Fitting a nanobody to a BolA family regulator

How does a binder grip a surface made of both strand and helix, where backbone groups, charges and oily side chains lie close together? Burying a polar group costs it its water, so shape and chemistry must be matched at once. This site belongs to a BolA family transcriptional regulator from Nitrospinota.

Target sequence: MDTVEVIDKVLKEKISADYVEIIDDSHLHRGHKAAGGGGHYSIKVVSKQFENVDLINCMRMVYSALDDQINGQPKLIHALQIKAYTPSQWAEAH

Starting nanobody: QVQLVETGGGLVQPGGSLRLSCTASGFTFDNSVEYWVRQAPGKGLEWLSEIMGSSGSTSYADSVKGRFTISRDNAKNTLYLQMNSLQPDDTAVYFCAKMDLDDNDPHSATAYWGQGTQVTVSS

In silico complex, binder last:
């Protein structure tokens, strides 16, 4: 299972994400080896669990859900850009 | 590209002290937040301490308040965690993380993680 499929599965299982959009950005960060390995990803994640949660805590929820991918062996994620939305925030933007 | 490298881990006796360092390359301190986070065997992440890039304001988890101190040396681009009065349940892999907030998108942030450094507290 590649890293994109893992991220999608984990976020849907652990934070009940209704929608996950993932882009592998690793090609945009060539030129330096990442310490410990791992790739660069951008995601958009929509979950009802973000209701009444500020951005920093939404980010902590996502990173805590992906703890094995960020900190595991092998390390799958070096850097992660996140856009976090509730379903109503997502509907308004789209 | 931002890279973070933690150093300073090791084996220490209960009651001892360690100072962790996290050296960063390839980033600027605009609207960023920096963290020390740990993961004990078989447990999830514990977010230990935060330092705000713009204000220098700090915060701590209750489990480490009074024993751990976060600090930063901007000239060396290095984040520190001074850990005192260490106990066996402080045993974990310790990570630094940098979260870059996007001034133009209230829904967006980017985080970078180091590979971690092992701290073991045992007699």
């Amino acid at each position: 299972m590649d890293t994109v499929e893992v991220i999608d599965k984990v976020l849907k299982e652990k934070i009940s994400a209704d929608y996950v959009e993932i882009i592998d950005d690793s090609h945009l960060h060539r030129g330096h080896k990442a310490a410990g390995g791992g790739g660069h990803y951008s995601i958009k994640v929509v979950s009802k669990q973000f209701e009444n949660v500020d951005l920093i805590n939404c980010m902590r929820m996502v990173y805590s859900a992906l703890d094995d991918q960020i900190n595991g062996q092998p390390k799958l994620i070096h850097a992660l850009q996140i856009k976090a939305y509730t379903p109503s925030q997502w509907a308004e933007a789209h | 590209q931002v890279q973070l490298v933690e150093t300073g881990g090791g084996l220490v006796q209960p009651g001892g002290s360690l100072r962790l360092s996290c050296t960063a390359s390839g980033f600027t301190f605009d609207n960023s937040v920096e963290y020390w986070v740990r993961q004990a065997p078989g447990k999830g992440l514990e977010w230990l301490s935060e330092i705000m890039g713009s204000s220098g304001s700090t915060s701590y988890a209750d489990s480490v308040k009074g024993r751990f101190t976060i600090s930063r040396d901007n000239a060396k681009n290095t984040l520190y965690l001074q850990m005192n009065s260490l106990q066996p349940d402080d045993t974990a892999v310790y990570f630094c993380a940098k979260m870059d907030l996007d001034d133009n998108d209230p829904h967006s942030a980017t985080a970078y993680w180091g590979q971690g450094t092992q701290v073991t507290v045992s007699s």

Every structure and outcome here is computed, and none is measured in an assay. Numbering runs sequentially along each chain, without an antibody scheme. Each variant mutates the template, the best nanobody so far.

1. Problem: In the CDR3 loop, H107 hydrogen-bonds to the backbone of target A84 and rests on target Y85 and Q89, while T110 lies against target Q81. What does H107T/T110I do? Solution: Predicted affinity falls, and the template stays. The pose shifts, with T107 only grazing target L55 and Q89, and I110 grazing target I82. Losing the bonds to A84 probably hurts, though either mutation could be responsible.

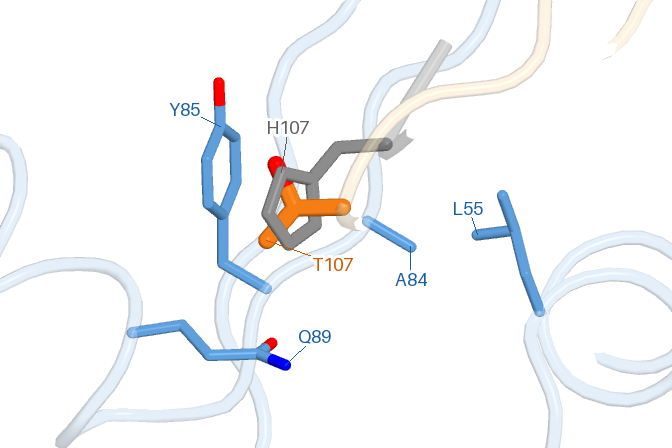
H107T beside target L55, A84, Y85 and Q89, with the old side chain gray, the new one orange and the target blue. Here and below, any dashes link polar atoms that lie close in one sampled model; only those that persist from model to model count as bonds in the text.

2. Problem: Binder A109 touches target M59 and pairs backbones with target I82, and binder Y112 rests on target A79. How does A109Y/Y112L fare? Solution: It scores below the template. No reliable pose emerges, so there are no new contacts to read. A tyrosine ring may be too big for the space alanine occupies.

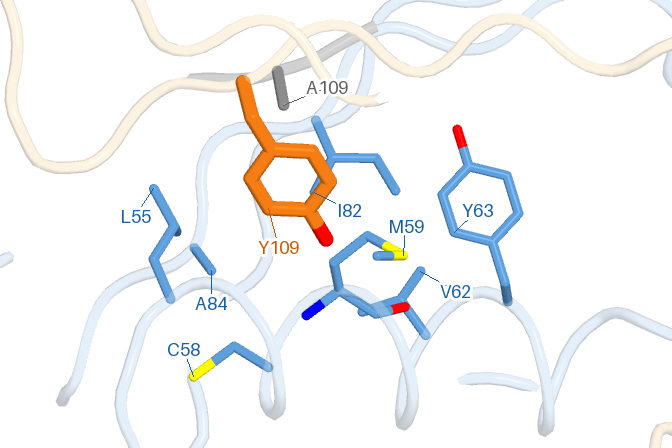
A109Y among target L55, M59, Y63 and I82.

3. Problem: Binder P106 brushes target L55, and binder T110 meets target Q81. What follows from P106L/T110Q? Solution: The variant is a poorer predicted binder and cannot be placed with confidence. Proline restrains a loop and threonine favors an extended backbone, so either replacement might loosen CDR3.

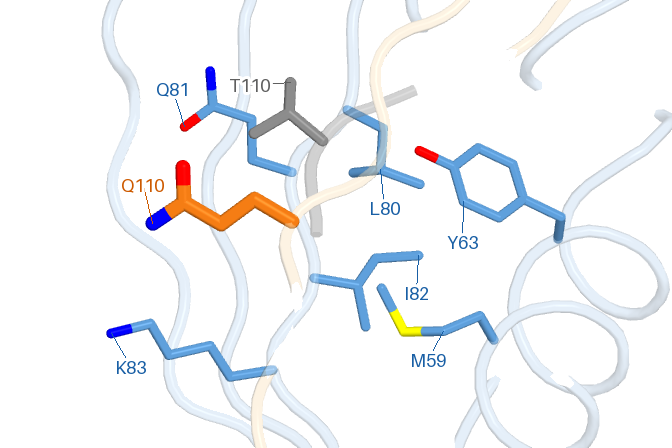
T110Q near target L80, Q81, I82 and K83.

4. Problem: Y35 in CDR1 skims target I56 and R60. Binder A111 pairs backbones with target L80, and both touches and hydrogen-bonds to target Y63. What about Y35P/A111H? Solution: Predicted affinity falls steeply, leaving no dependable pose. Proline could disrupt the nanobody's own strand, or histidine could fit poorly beside target Y63.

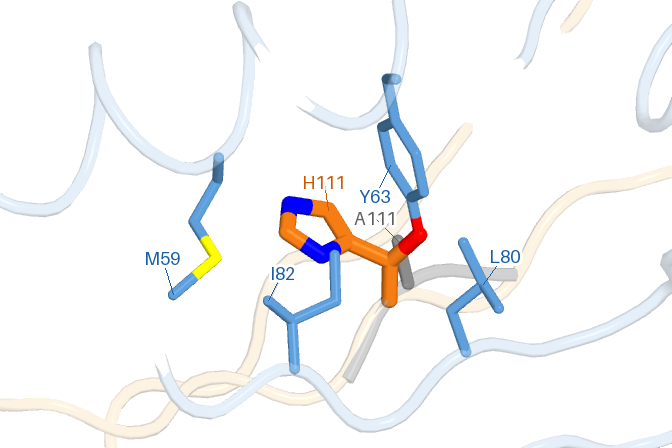
A111H with target M59, Y63, L80 and I82.

5. Problem: Binder Y35 lies at the fringe of target I56 and R60, while binder S108 hydrogen-bonds to target Q81 and touches target K83. How does Y35F/S108L compare? Solution: It outperforms the template in silico and replaces it. F35 settles against target I56 and R60, and L108 against target Q81 and K83. Binder V33 and M99 also reach target I56 and R60 respectively, and binder Q39 hydrogen-bonds to target D67. Closer packing plausibly repays serine's lost bond, though the credit cannot be divided.

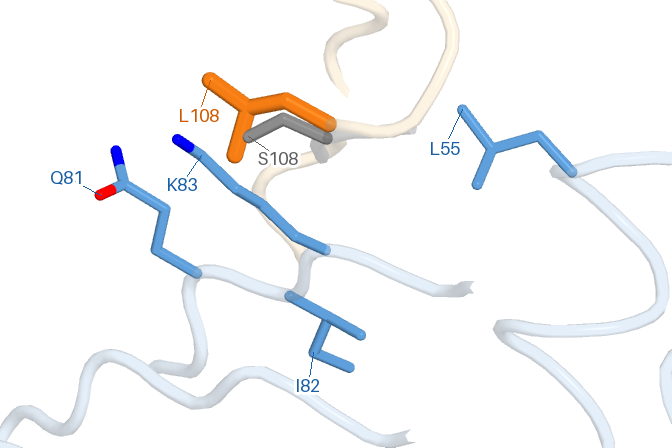
S108L beside target L55, Q81, I82 and K83.

6. Problem: Binder L108 covers target Q81 and K83. Binder Y112 rests on target A79, and its backbone bonds to target Y63. Where does L108V/Y112N land? Solution: It lands below the template in predicted affinity. In a shifted pose, V108 meets target K83 and Y85, N112 meets target Q81, and binder F35 and M99 lose target R60. The smaller side chains may hold the loop in a less favorable position.

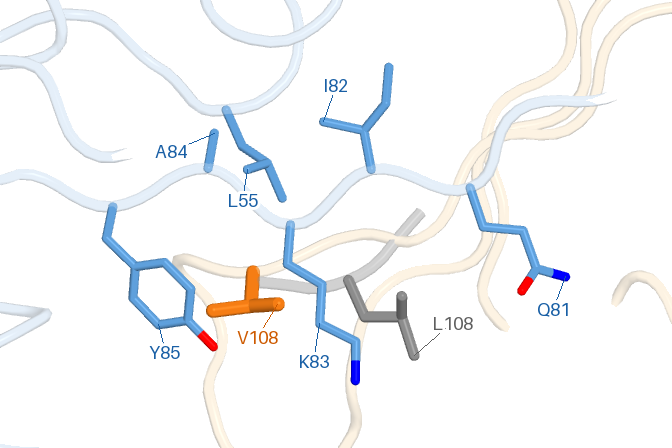
L108V near target Q81, K83 and Y85.

7. Problem: Binder V33 contacts target I56, and binder T110 contacts target Q81. What happens with V33I/T110P? Solution: The variant scores far below the template and has no trustworthy pose. Proline is the likelier cause, since it could distort the stretch between binder residues 109 and 111, which both pair with the target's strand.

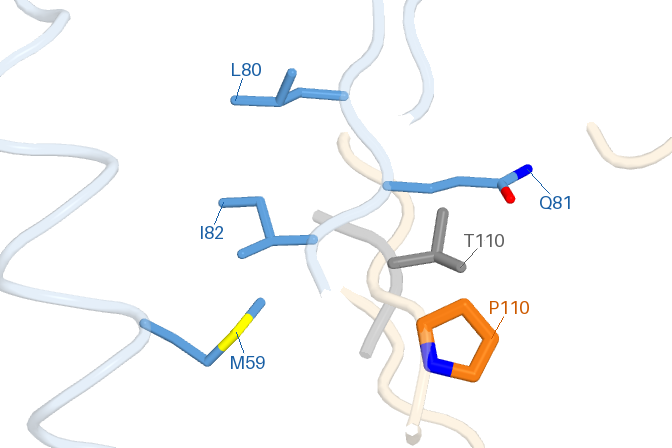
T110P with target M59, L80, Q81 and I82.

8. Problem: S57 in CDR2 has no lasting target contact, while binder A111 sits against target Y63 and pairs with target L80. What does S57Y/A111I bring? Solution: Predicted affinity rises, and this becomes the template. Y57 stays clear of the target. I111 keeps the packing and pairing but loses the backbone bond to target Y63. Binder F35 moves from target I56 and R60 to Y63, and binder W113 gains a backbone bond with target H78. Isoleucine probably fills the space by the tyrosine ring better, although Y57 may contribute indirectly.

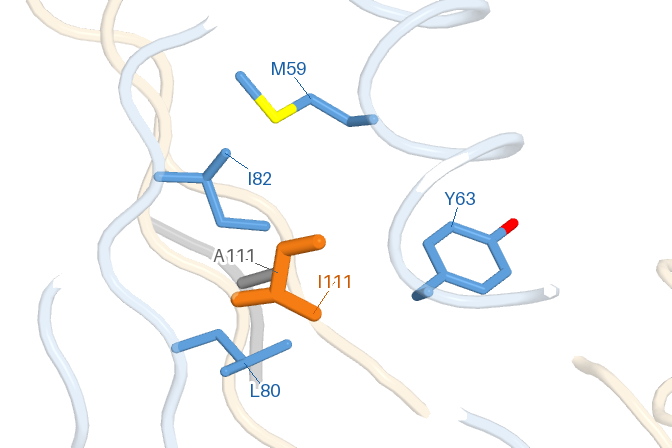
A111I among target M59, Y63, L80 and I82.

9. Problem: Binder M99 lies on target I56 and M59, and binder I111 on target Y63. What is the effect of M99Y/I111W? Solution: This is a far poorer predicted binder, with no convincing placement. Two rigid aromatic side chains may overfill a region that methionine and isoleucine already occupy.

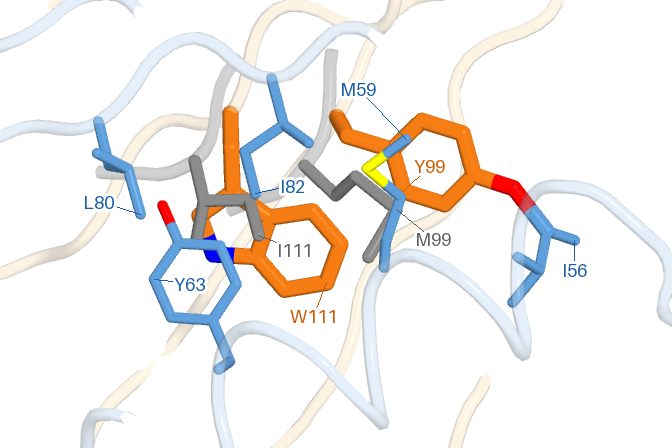
M99Y/I111W with target I56, M59, Y63, L80 and I82.

10. Problem: Binder H107 bonds to target A84 through both backbone and side chain, and binder T110 touches target Q81. How does H107V/T110L perform? Solution: It underperforms in silico by a wide margin. V107 retains the backbone pairing and touches target K83, A84 and Y85, but lacks the side-chain bond. L110 still meets target Q81, while binder W113 loses its bond to target H78. Added nonpolar surface seems a poor substitute for these hydrogen bonds.

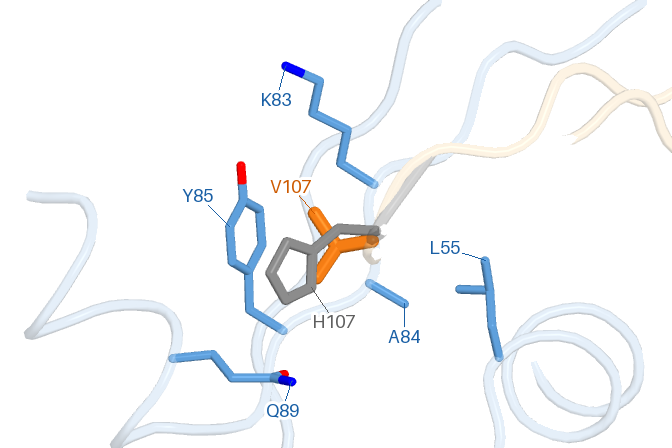
H107V beside target K83, A84, Y85 and Q89.

11. Problem: Binder P106 just reaches target L55, and binder T110 leans on target Q81. What comes of P106T/T110Q? Solution: Predicted affinity falls sharply. Both new residues keep the old contacts, so these do not explain the drop. Elsewhere some contacts form, but binder F35, Y112 and W113 lose their links to target Y63, A79 and H78 respectively, perhaps because the loop sits differently.

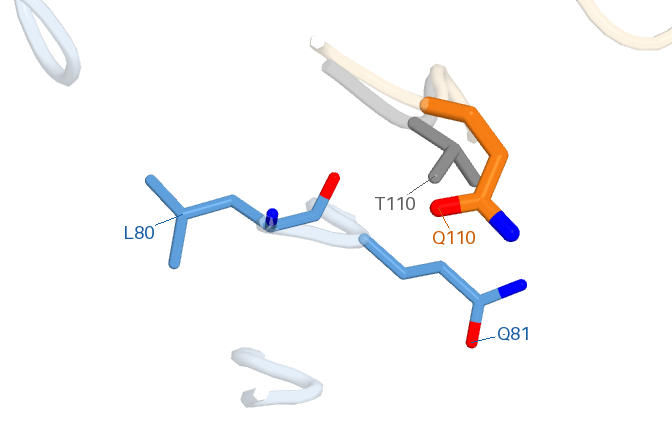
T110Q next to target L80 and Q81.

12. Problem: Binder L108 spans target Q81 and K83, and its neighbor A109 faces target M59. What does L108Y/A109M yield? Solution: It scores far below the template, and its pose is uncertain. Methionine may crowd position 109, where the backbone must approach target I82, though the tyrosine could also matter.

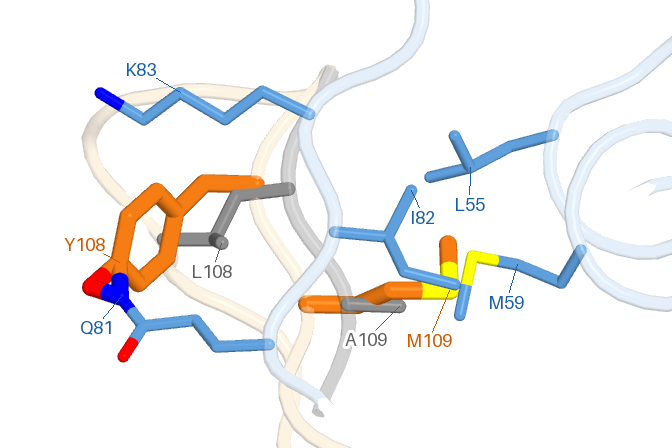
L108Y/A109M near target L55, M59, Q81, I82 and K83.

13. Problem: G53 and S54 in CDR2 make no consistent contact with the target. How does G53V/S54R turn out? Solution: It is a better predicted binder and becomes the template. Neither new residue engages the target steadily. Binder Q1 gains contact with target H29, and binder L101 loses target I56. The contacts offer no clear explanation, though a change in loop shape is possible.

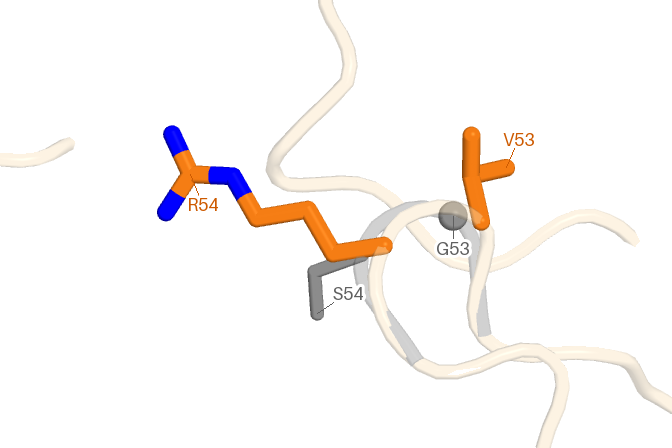
G53V/S54R, with no target residue close enough to draw.

14. Problem: Binder L108 rests on target Q81 and K83, while binder I111 touches target Y63 and pairs with target L80. What results from L108N/I111P? Solution: The variant underperforms heavily in silico and finds no reliable pose. Proline has no backbone NH to donate, so it probably breaks the pairing with the target's strand.

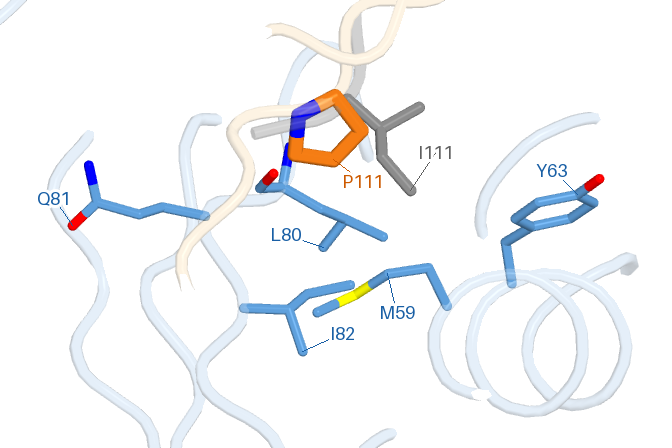
I111P, laid onto the earlier design's pose, with target M59, Y63, L80, Q81 and I82.

15. Problem: Binder M52 grazes target I56, and binder L108 lies across target Q81 and K83. Where does M52S/L108S stand? Solution: It scores about level with the template, which is kept. S52 has no stable contact, and S108 touches only target K83. Binder V33 and M99 lose target I56, while binder V2 gains a backbone bond to target H78. Leucine at 108 thus appears dispensable in this setting.

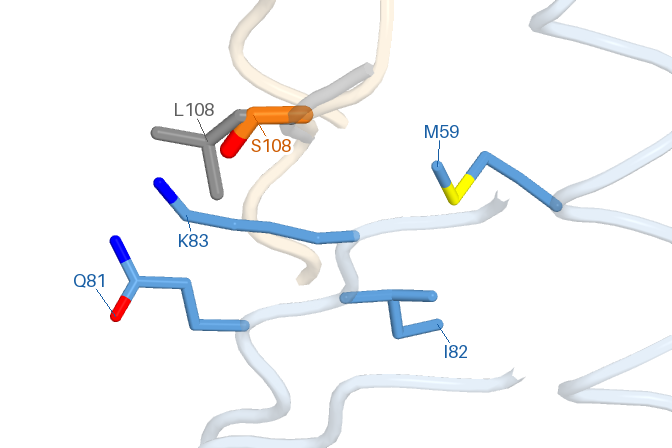
L108S beside target M59, Q81, I82 and K83.

16. Problem: Binder L108 meets target Q81 and K83, and binder A109 touches target M59 while pairing with target I82. What does L108Y/A109V do? Solution: Predicted affinity falls a long way. Y108 adds a hydrogen bond to target Q81, and V109 keeps its pairing and reaches target L55. However, binder I111 loses target Y63, and binder V33 and M99 lose target I56. Extra bulk here may pry the neighboring hydrophobic contacts apart.

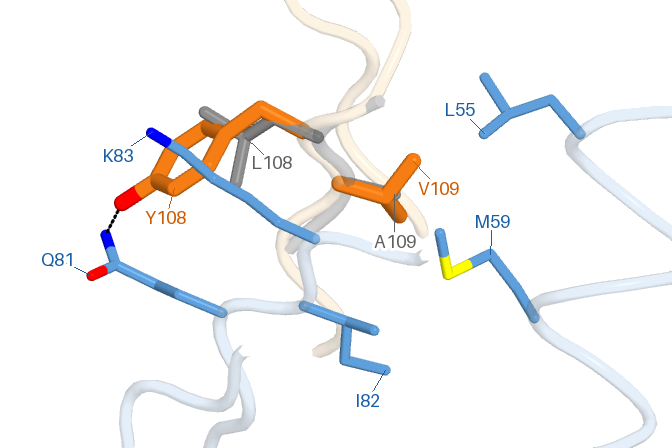
L108Y/A109V among target L55, M59, Q81, I82 and K83.

The best design is variant 13, which carries Y35F/G53V/S54R/S57Y/S108L/A111I. It is a far better predicted binder than the start, and its interface is modelled with confidence.

Final sequence: QVQLVETGGGLVQPGGSLRLSCTASGFTFDNSVEFWVRQAPGKGLEWLSEIMVRSGYTSYADSVKGRFTISRDNAKNTLYLQMNSLQPDDTAVYFCAKMDLDDNDPHLATIYWGQGTQVTVSS

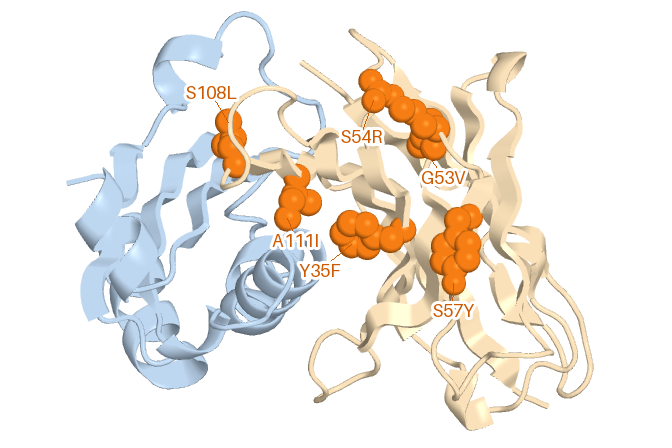
The final complex, with the target pale blue, the binder pale orange and side chains that differ from the start as orange spheres.

What, then, does this target want? The predictions favor an extended binder segment whose backbone at 107, 109, 111 and 113 pairs with target A84, I82, L80 and H78. Along it, they favor histidine at 107 for its extra hydrogen bond, threonine at 110, a small alanine at 109 facing target M59, a medium aliphatic side chain at 111 against target Y63, and tyrosine at 112 on target A79. Position 108 accepts leucine or serine.

Around this segment, the best model sets the rings of binder F35 and W113 against target Y63, and flexible binder M99 on target I56 and M59. Binder E50 and D105 form salt bridges with target R60 and K83, though neither is varied.

The predictions disfavor proline at 35, 110 or 111, larger residues at 109, aromatic bulk at 99 and 111, and replacing P106. Because the mutations come in pairs, each of these preferences remains an inference.